User: I'd like to understand a computational attempt to design a protein that binds an AbrB/MazE/SpoVT family DNA-binding domain-containing protein from Candidatus Lokiarchaeota archaeon. The binder is an 80-residue minibinder.
The target sequence is: MKDIVFLSVDSSGVLGFSIKQNVLDTLQLKWKELIEIEIFKEYKGQASFVLLRKIRKFGSSFGVSIPKKLVKELNFKKDESLQVDLRKPS
The starting binder sequence is: DESFEVEVETENGGLVELGFDPEDDDITIVVDGRKVSKEIRKVIKNIIKVVKKHPNDKKAIKKVLKKAAKEIAEILKELQ

Predicted starting complex, target first:
Amino acid sequence: MKDIVFLSVDSSGVLGFSIKQNVLDTLQLKWKELIEIEIFKEYKGQASFVLLRKIRKFGSSFGVSIPKKLVKELNFKKDESLQVDLRKPS
Amino acid sequence: DESFEVEVETENGGLVELGFDPEDDDITIVVDGRKVSKEIRKVIKNIIKVVKKHPNDKKAIKKVLKKAAKEIAEILKELQ
């Protein structure tokens, strides 16, 4: 599912984004399962890259965190918008 | 060390990064947008399978990620 997400910081201080429950239902994914995220941002000479992240609690809903290494390398910021494609793995 | 990170560069300039941080219950699998071989994709599918079966078993997840890093390294040697 292609979408635009906005990065936020949850109460634990982690940078990530929430995923709406209807998106999780459509993908047949739930808490603690892996979600595949293609992020359309240049990384190491490529126009996009793919993350697999464990779905966690994020604010009052569910979401994913961005790996701390990628936050530093790509300078991800709070309130930044990202173009993504959210998919069920395998 | 409780965490680990392995970065493997493919022959065609692609990248596979595997990481585990047990303090945050964080699994990182990064595959850049370049074509990744079918053999490496099979290794990644096995990681997904283990995490699906044992989502709270940090030792099993760490073990499968370490094994996957070795398998990917071996696959890349054979492609050279």
How does the starting design sit on the target?

Advisor: No trustworthy placement is predicted for it, so I can't say which of its residues touch the target. Its own fold is easier to describe: three strands, then helices, joined by loops. Everything here, structures and binding outcomes alike, comes from computation; no assay has measured any of it. Each trial is compared with the current lead, which for now is this starting design.

User: The first trial is E5K/I29V/P55D. E5 is on strand 1, I29 on strand 3 and P55 in a loop. Which is predicted to bind more strongly, the variant or the current lead?

Advisor: The current lead is predicted to bind more strongly, so it stays. E5K reverses a charge, I29V trims a greasy side chain and P55D adds an acid. Neither design has a reliable modelled pose, so no contacts explain the result, and the three mutations can't be separated.

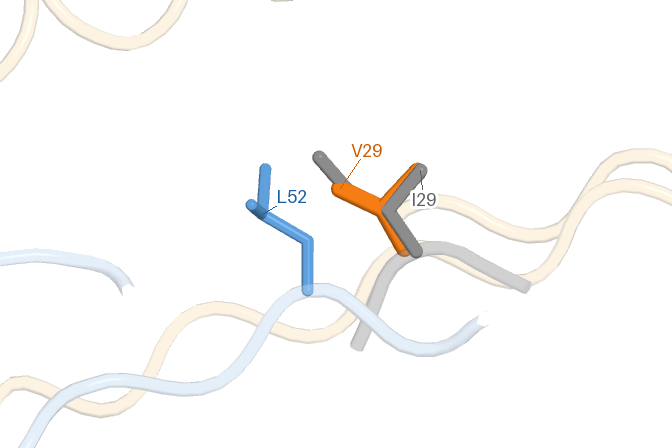
Close-up of I29V, with the old side chain in gray, the new one in orange and the target's L52 in blue. Throughout, dashed lines are the polar contacts of just the one model drawn; the description keeps to bonds found in a majority of the models.

User: Next is E7R/D25N/I29R, on strand 1, in the loop before strand 3, and on strand 3. Does it compromise recognition of the target?

Advisor: Yes, predicted recognition is compromised, and the starting design remains the lead. E7R reverses a charge, D25N removes one, and I29R puts a charge where a greasy side chain was. Again there is no dependable pose on either side, so the cause stays open.

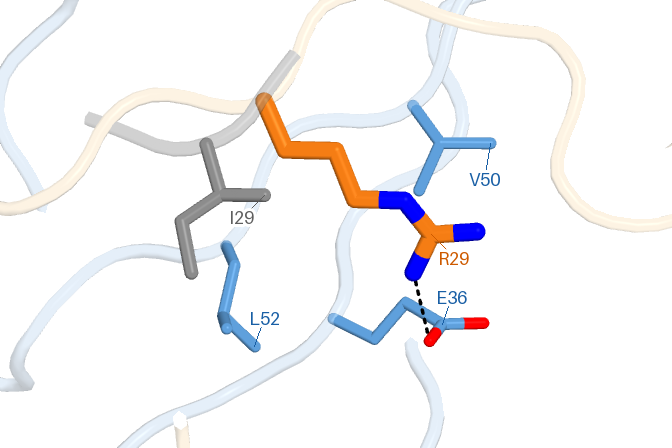
Close-up of I29R, with the target's E36, V50 and L52 drawn.

User: Now a single mutation, D32P, in the loop just after strand 3. Should I expect it to leave binding intact, or change it?

Advisor: Change it, for the better, according to the prediction. D32P is carried forward as the current lead. The binder now has a confident modelled placement, with P32 lightly touching the target's Q46, S48 and F49. Those contacts are slim, so the benefit may come from proline's rigidity steadying the loop.

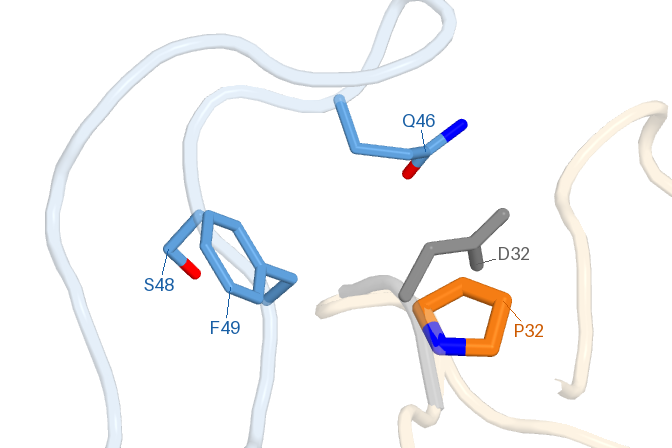
Close-up of D32P, with the target's Q46, S48 and F49 drawn.

User: With D32P in place, take I44Y on helix 1. True or false: it would outperform the current lead?

Advisor: False; it is predicted to underperform, and the D32P design stays the lead. I44 has no lasting contact with the target, yet with Y44 the confident placement disappears. Tyrosine is larger and more polar than isoleucine, which may be awkward here, but the contacts don't show why.

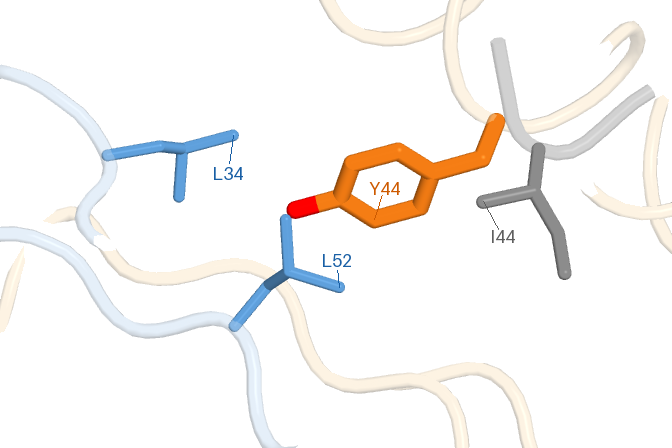
Close-up of I44Y, the variant laid onto the earlier design's pose, with the target's L34 and L52 drawn.

User: If we swap in I29V/K45R/K52R, one change on strand 3 and two on helix 1, does the binder hold on any differently?

Advisor: Yes, it is predicted to hold on better, and all three mutations join D32P in the current lead. The direct contacts hardly move. Residue 29 still pairs backbone to backbone with the target's L52 and packs against it, residue 45 still brushes S90, and residue 52 still hydrogen-bonds to the backbone of P89. Elsewhere, the binder's V30 now packs on L70. That may help, but no single mutation can be credited.

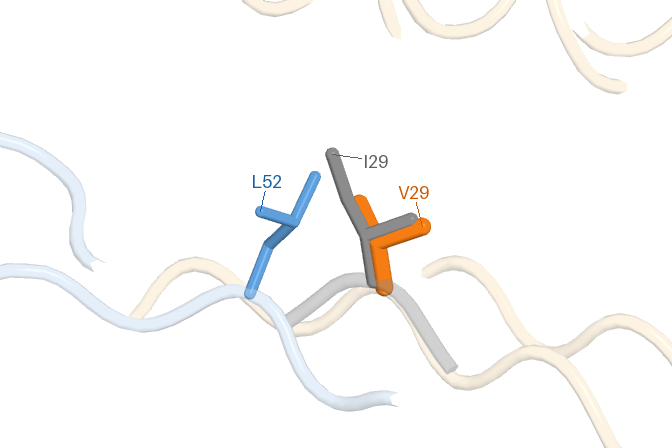
Close-up of I29V, with the target's L52 drawn.

User: How does E5W/G13D/R34Y rank against that lead? These sit on strand 1, on strand 2 and in the loop after strand 3.

Advisor: The lead is predicted to bind far more strongly, so it stays. In it, E5 lies near the target's K69, G13 near K44 and R34 near E38, all light contacts. The variant has no reliable pose. E5W and R34Y each remove a charge that sits near an opposite one, which may contribute, but the trial can't divide the blame.

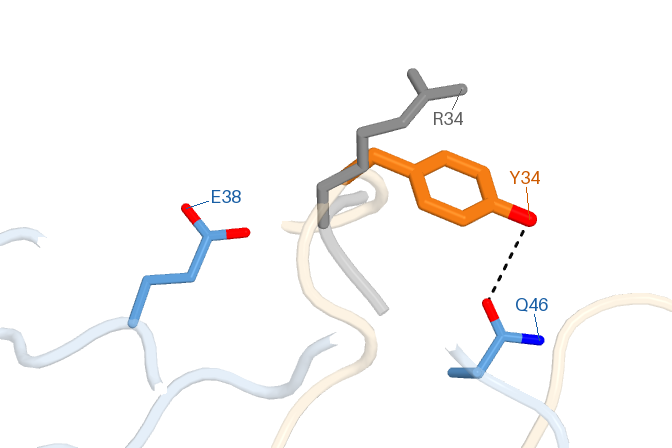
Close-up of R34Y, with the target's E38 and Q46 drawn.

User: Consider D26W, in the loop leading into strand 3. Does it compromise recognition?

Advisor: Yes, severely, by the prediction; the lead is unchanged. D26 forms a salt bridge with the target's R53. Tryptophan has no charge to replace it, and the confident pose is lost. The missing acid is a likely reason, though tryptophan's bulk could matter too.

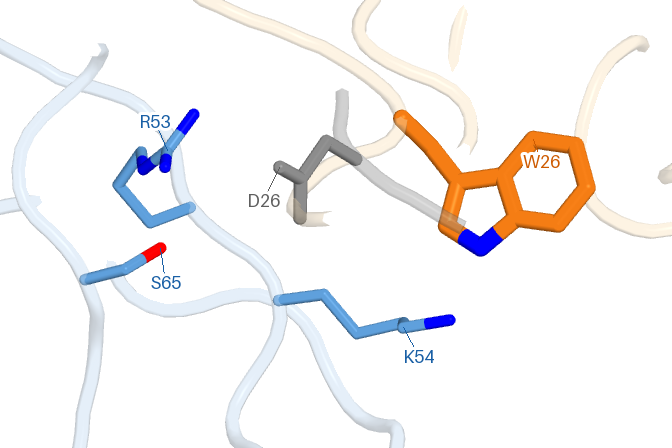
Close-up of D26W, with the target's R53, K54 and S65 drawn.

User: What about D26A at the same position, which removes the charge without adding bulk? Should I expect binding to change?

Advisor: Yes, for the worse, and by a large margin in the prediction. D26 stays in the lead. Alanine is small but can't form the salt bridge with the target's R53, and again no confident pose results. Bulk isn't needed to cause the loss, which points towards the acid itself.

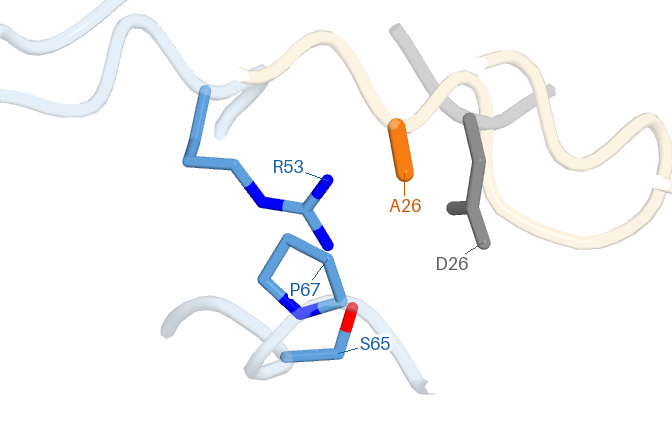
Close-up of D26A, with the target's R53, S65 and P67 drawn.

User: True or false: P32F/G33M/P55Y, all in loops, would outperform the current lead?

Advisor: False; it is predicted to underperform, and the lead stands. There are gains: F32 pairs with V50 through the backbone and packs on V50 and L52, while Y55 packs on K32 and keeps the backbone hydrogen bond to K54. The binder's D24 also gains a salt bridge with R56. But M33 loses G33's backbone pairing with S48, D25 loses its salt bridge with K54, and packing by I27 and V30 disappears. The losses may outweigh the gains, with no one mutation to blame.

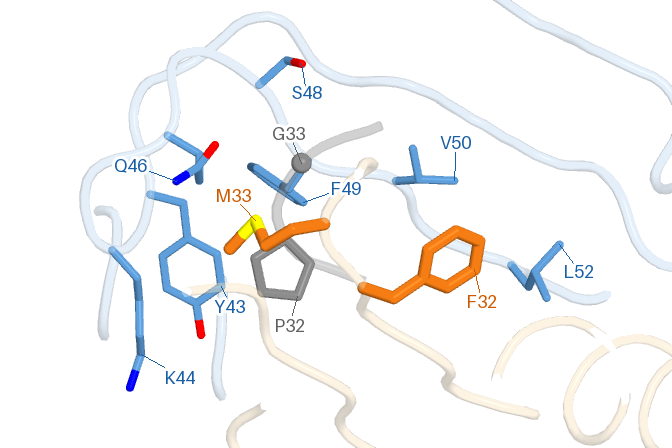
Close-up of P32F and G33M, the old binder laid onto the new pose, with the target's Y43, K44, Q46, S48, F49, V50 and L52 drawn.

User: If we swap in G13Y/D26K/R45Q, on strand 2, in the loop before strand 3 and on helix 1, is the target held any differently?

Advisor: Yes, the binder is predicted to lose hold badly, and the lead remains. D26K replaces the acid facing the target's R53 with a base, so like charges would meet; that probably hurts. G13 and R45 make only light contacts, with K44 and S90. The variant has no confident pose, and the shares of G13Y and R45Q are unknown.

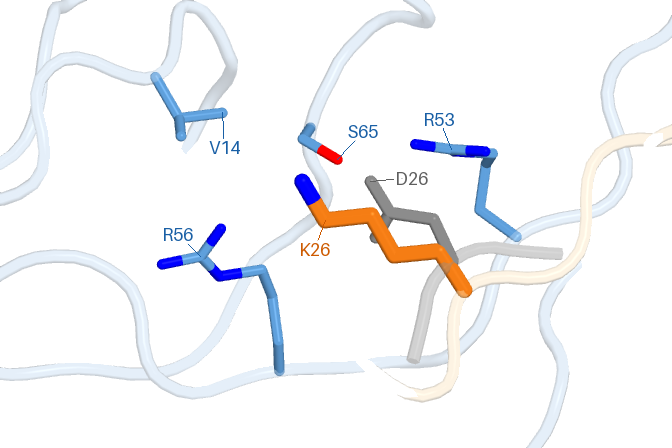
Close-up of D26K, with the target's V14, R53, R56 and S65 drawn.

User: Rank T28D, on strand 3, against the current lead.

Advisor: The lead is predicted to bind more strongly and is kept. T28 hydrogen-bonds to the target's R53 and packs on P67. D28 keeps the packing and makes a salt bridge with R53, and E5 gains one with K69. Yet I27 no longer packs on K54, nor V30 on L70. Losing that packing may cost more than the added charge pairing brings.

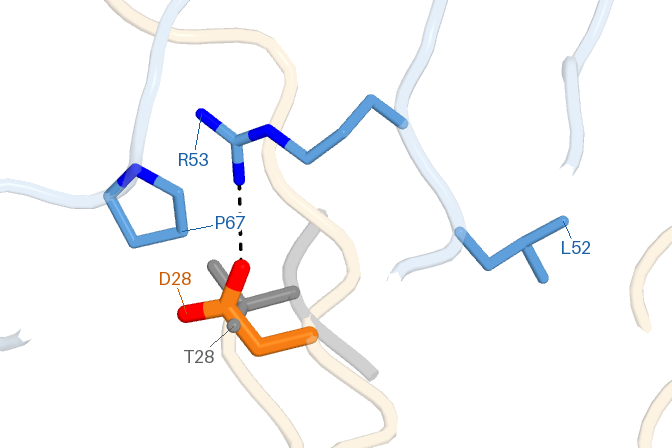
Close-up of T28D, with the target's L52, R53 and P67 drawn.

User: Does D26W/V29L/P32N, spanning strand 3 and the loops at its two ends, compromise recognition?

Advisor: Yes, heavily, in the prediction, and the lead is unchanged. D26W was far worse alone, so it could account for this result. V29 pairs with and packs on the target's L52, and P32 lies near Y43, K44, Q46, S48 and F49, but no confident pose shows what L29 or N32 would do.

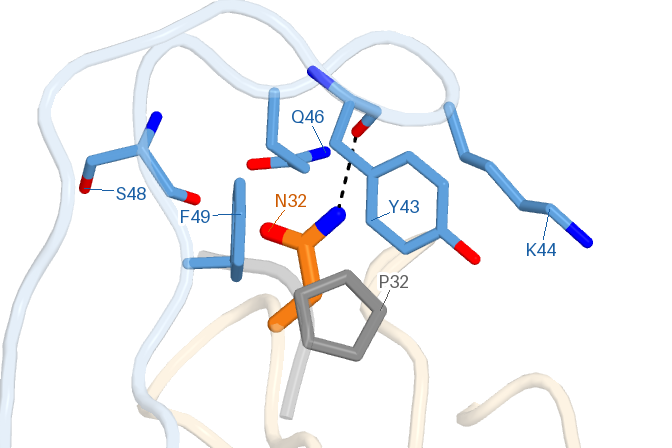
Close-up of P32N, with the target's Y43, K44, Q46, S48 and F49 drawn.

User: Now G33K, in the loop after strand 3. Leave binding intact, or change it?

Advisor: Change it, much for the better, the prediction says; G33K joins the current lead. G33's backbone pairing with the target's S48 goes. In exchange, K33 packs on E38, forms a salt bridge with it, and makes a backbone hydrogen bond to Q46. E5 now packs on and salt-bridges K69, and E7 salt-bridges K44, though D25, D26 and V30 give up earlier contacts. Lysine's positive charge opposite E38 is the likeliest local reason.

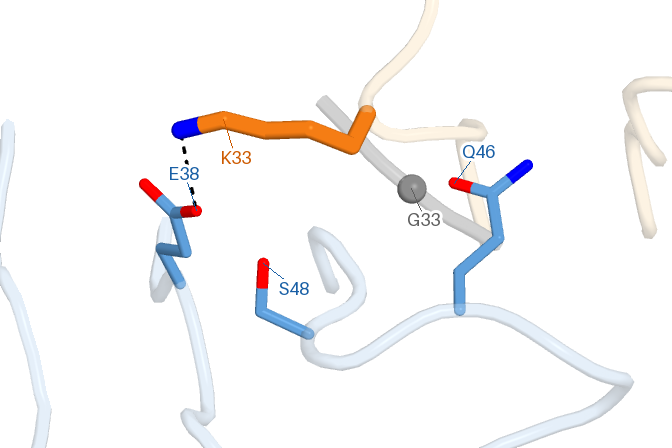
Close-up of G33K, with the target's E38, Q46 and S48 drawn.

User: True or false: V31I, on strand 3, would outperform this lead?

Advisor: False; the two are predicted to tie, so V31 is kept. The backbone pairing with the target's V50 is unchanged. I31 adds packing on V50 and L52, but this slightly larger greasy side chain seems to bring no net advantage.

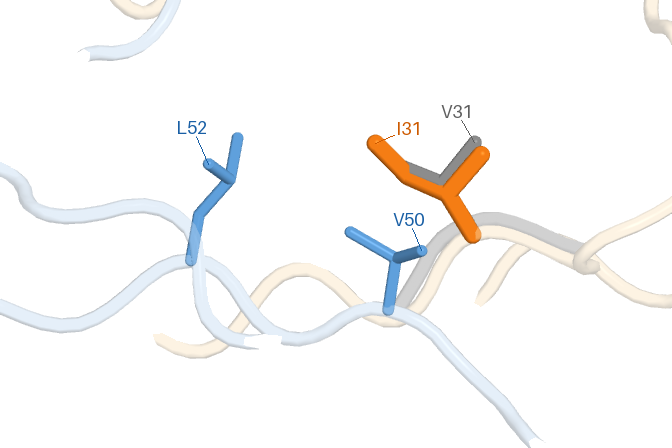
Close-up of V31I, with the target's V50 and L52 drawn.

User: I44Y again, now in the current lead. Does the binder hold on any differently?

Advisor: Yes, it is predicted to lose hold by a wide margin, and I44 stays. Y44 gains a hydrogen bond to the target's E36 and packs on L52, where I44 made only slight contact. D25 and R52 also gain contacts. But E7 loses its salt bridge with K44, and E23 and D24 lose backbone hydrogen bonds to K68 and R53. The larger tyrosine may disturb the fit elsewhere.

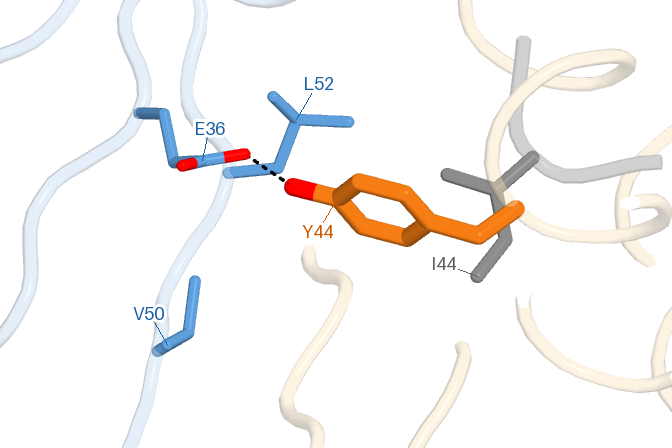
Close-up of I44Y, with the target's E36, V50 and L52 drawn.

User: And V29F, on strand 3: which is predicted to bind more strongly?

Advisor: The current lead, by far, so V29 stays. F29 keeps both the backbone pairing and the packing with the target's L52, so its own contacts don't explain the drop. D25, D26 and V30 gain contacts, while E5 loses K69 and E17 loses a hydrogen bond to Y43. Phenylalanine's extra size may upset the wider fit.

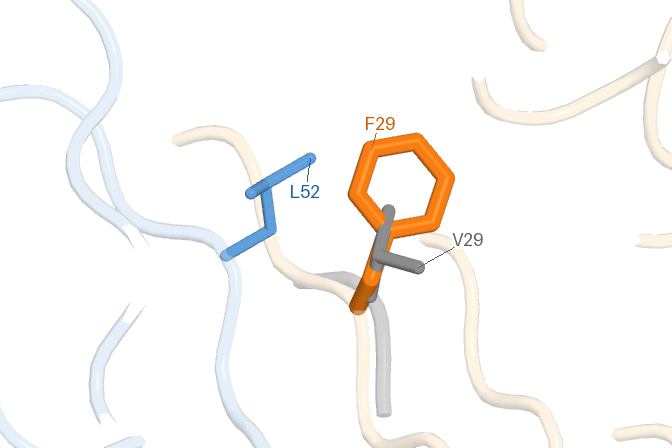
Close-up of V29F, with the target's L52 drawn.

User: Which design is the best overall?

Advisor: The one carrying I29V/D32P/G33K/K45R/K52R, predicted to bind far better than the starting design and with a confident modelled interface.
Its sequence is: DESFEVEVETENGGLVELGFDPEDDDITVVVPKRKVSKEIRKVIRNIIKVVRKHPNDKKAIKKVLKKAAKEIAEILKELQ

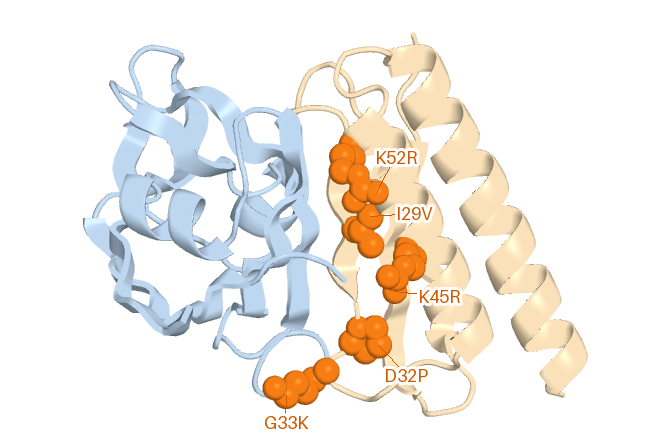
The whole complex, target in pale blue and binder in pale orange, with the side chains that differ from the start as orange spheres.

User: So what does this target want from a binder?

Advisor: The predictions favor a strand flanked by well-placed charges. On strand 3, V29 and V31 pair with the target's L52 and V50 through their backbones. Keep compact greasy side chains there: isoleucine ties at 31, but phenylalanine is costly at 29. T28 suits its place beside R53 and P67 better than aspartate does.

Before that strand, the target is rich in positive charge, and D24, D25 and D26 answer R53, R56 and K54. Keep an acid at 26, since every replacement tried there fared far worse, alone or in company. E5, E7 and E17 likewise face K69 and K44, and losing those contacts accompanies some of the weaker predictions.

After the strand, favor proline at 32 and a positive side chain at 33 to meet E38. On helix 1, I48 and V51 offer greasy contact to L34, and I48 also reaches L52 and P89. Avoid tyrosine at 44, which did worse both times. R45 reaches S90, but the value of arginine at 45 and 52 was never separated from I29V. Above all, judge a mutation by the whole interface: several variants gained a local contact and were still predicted to bind less well.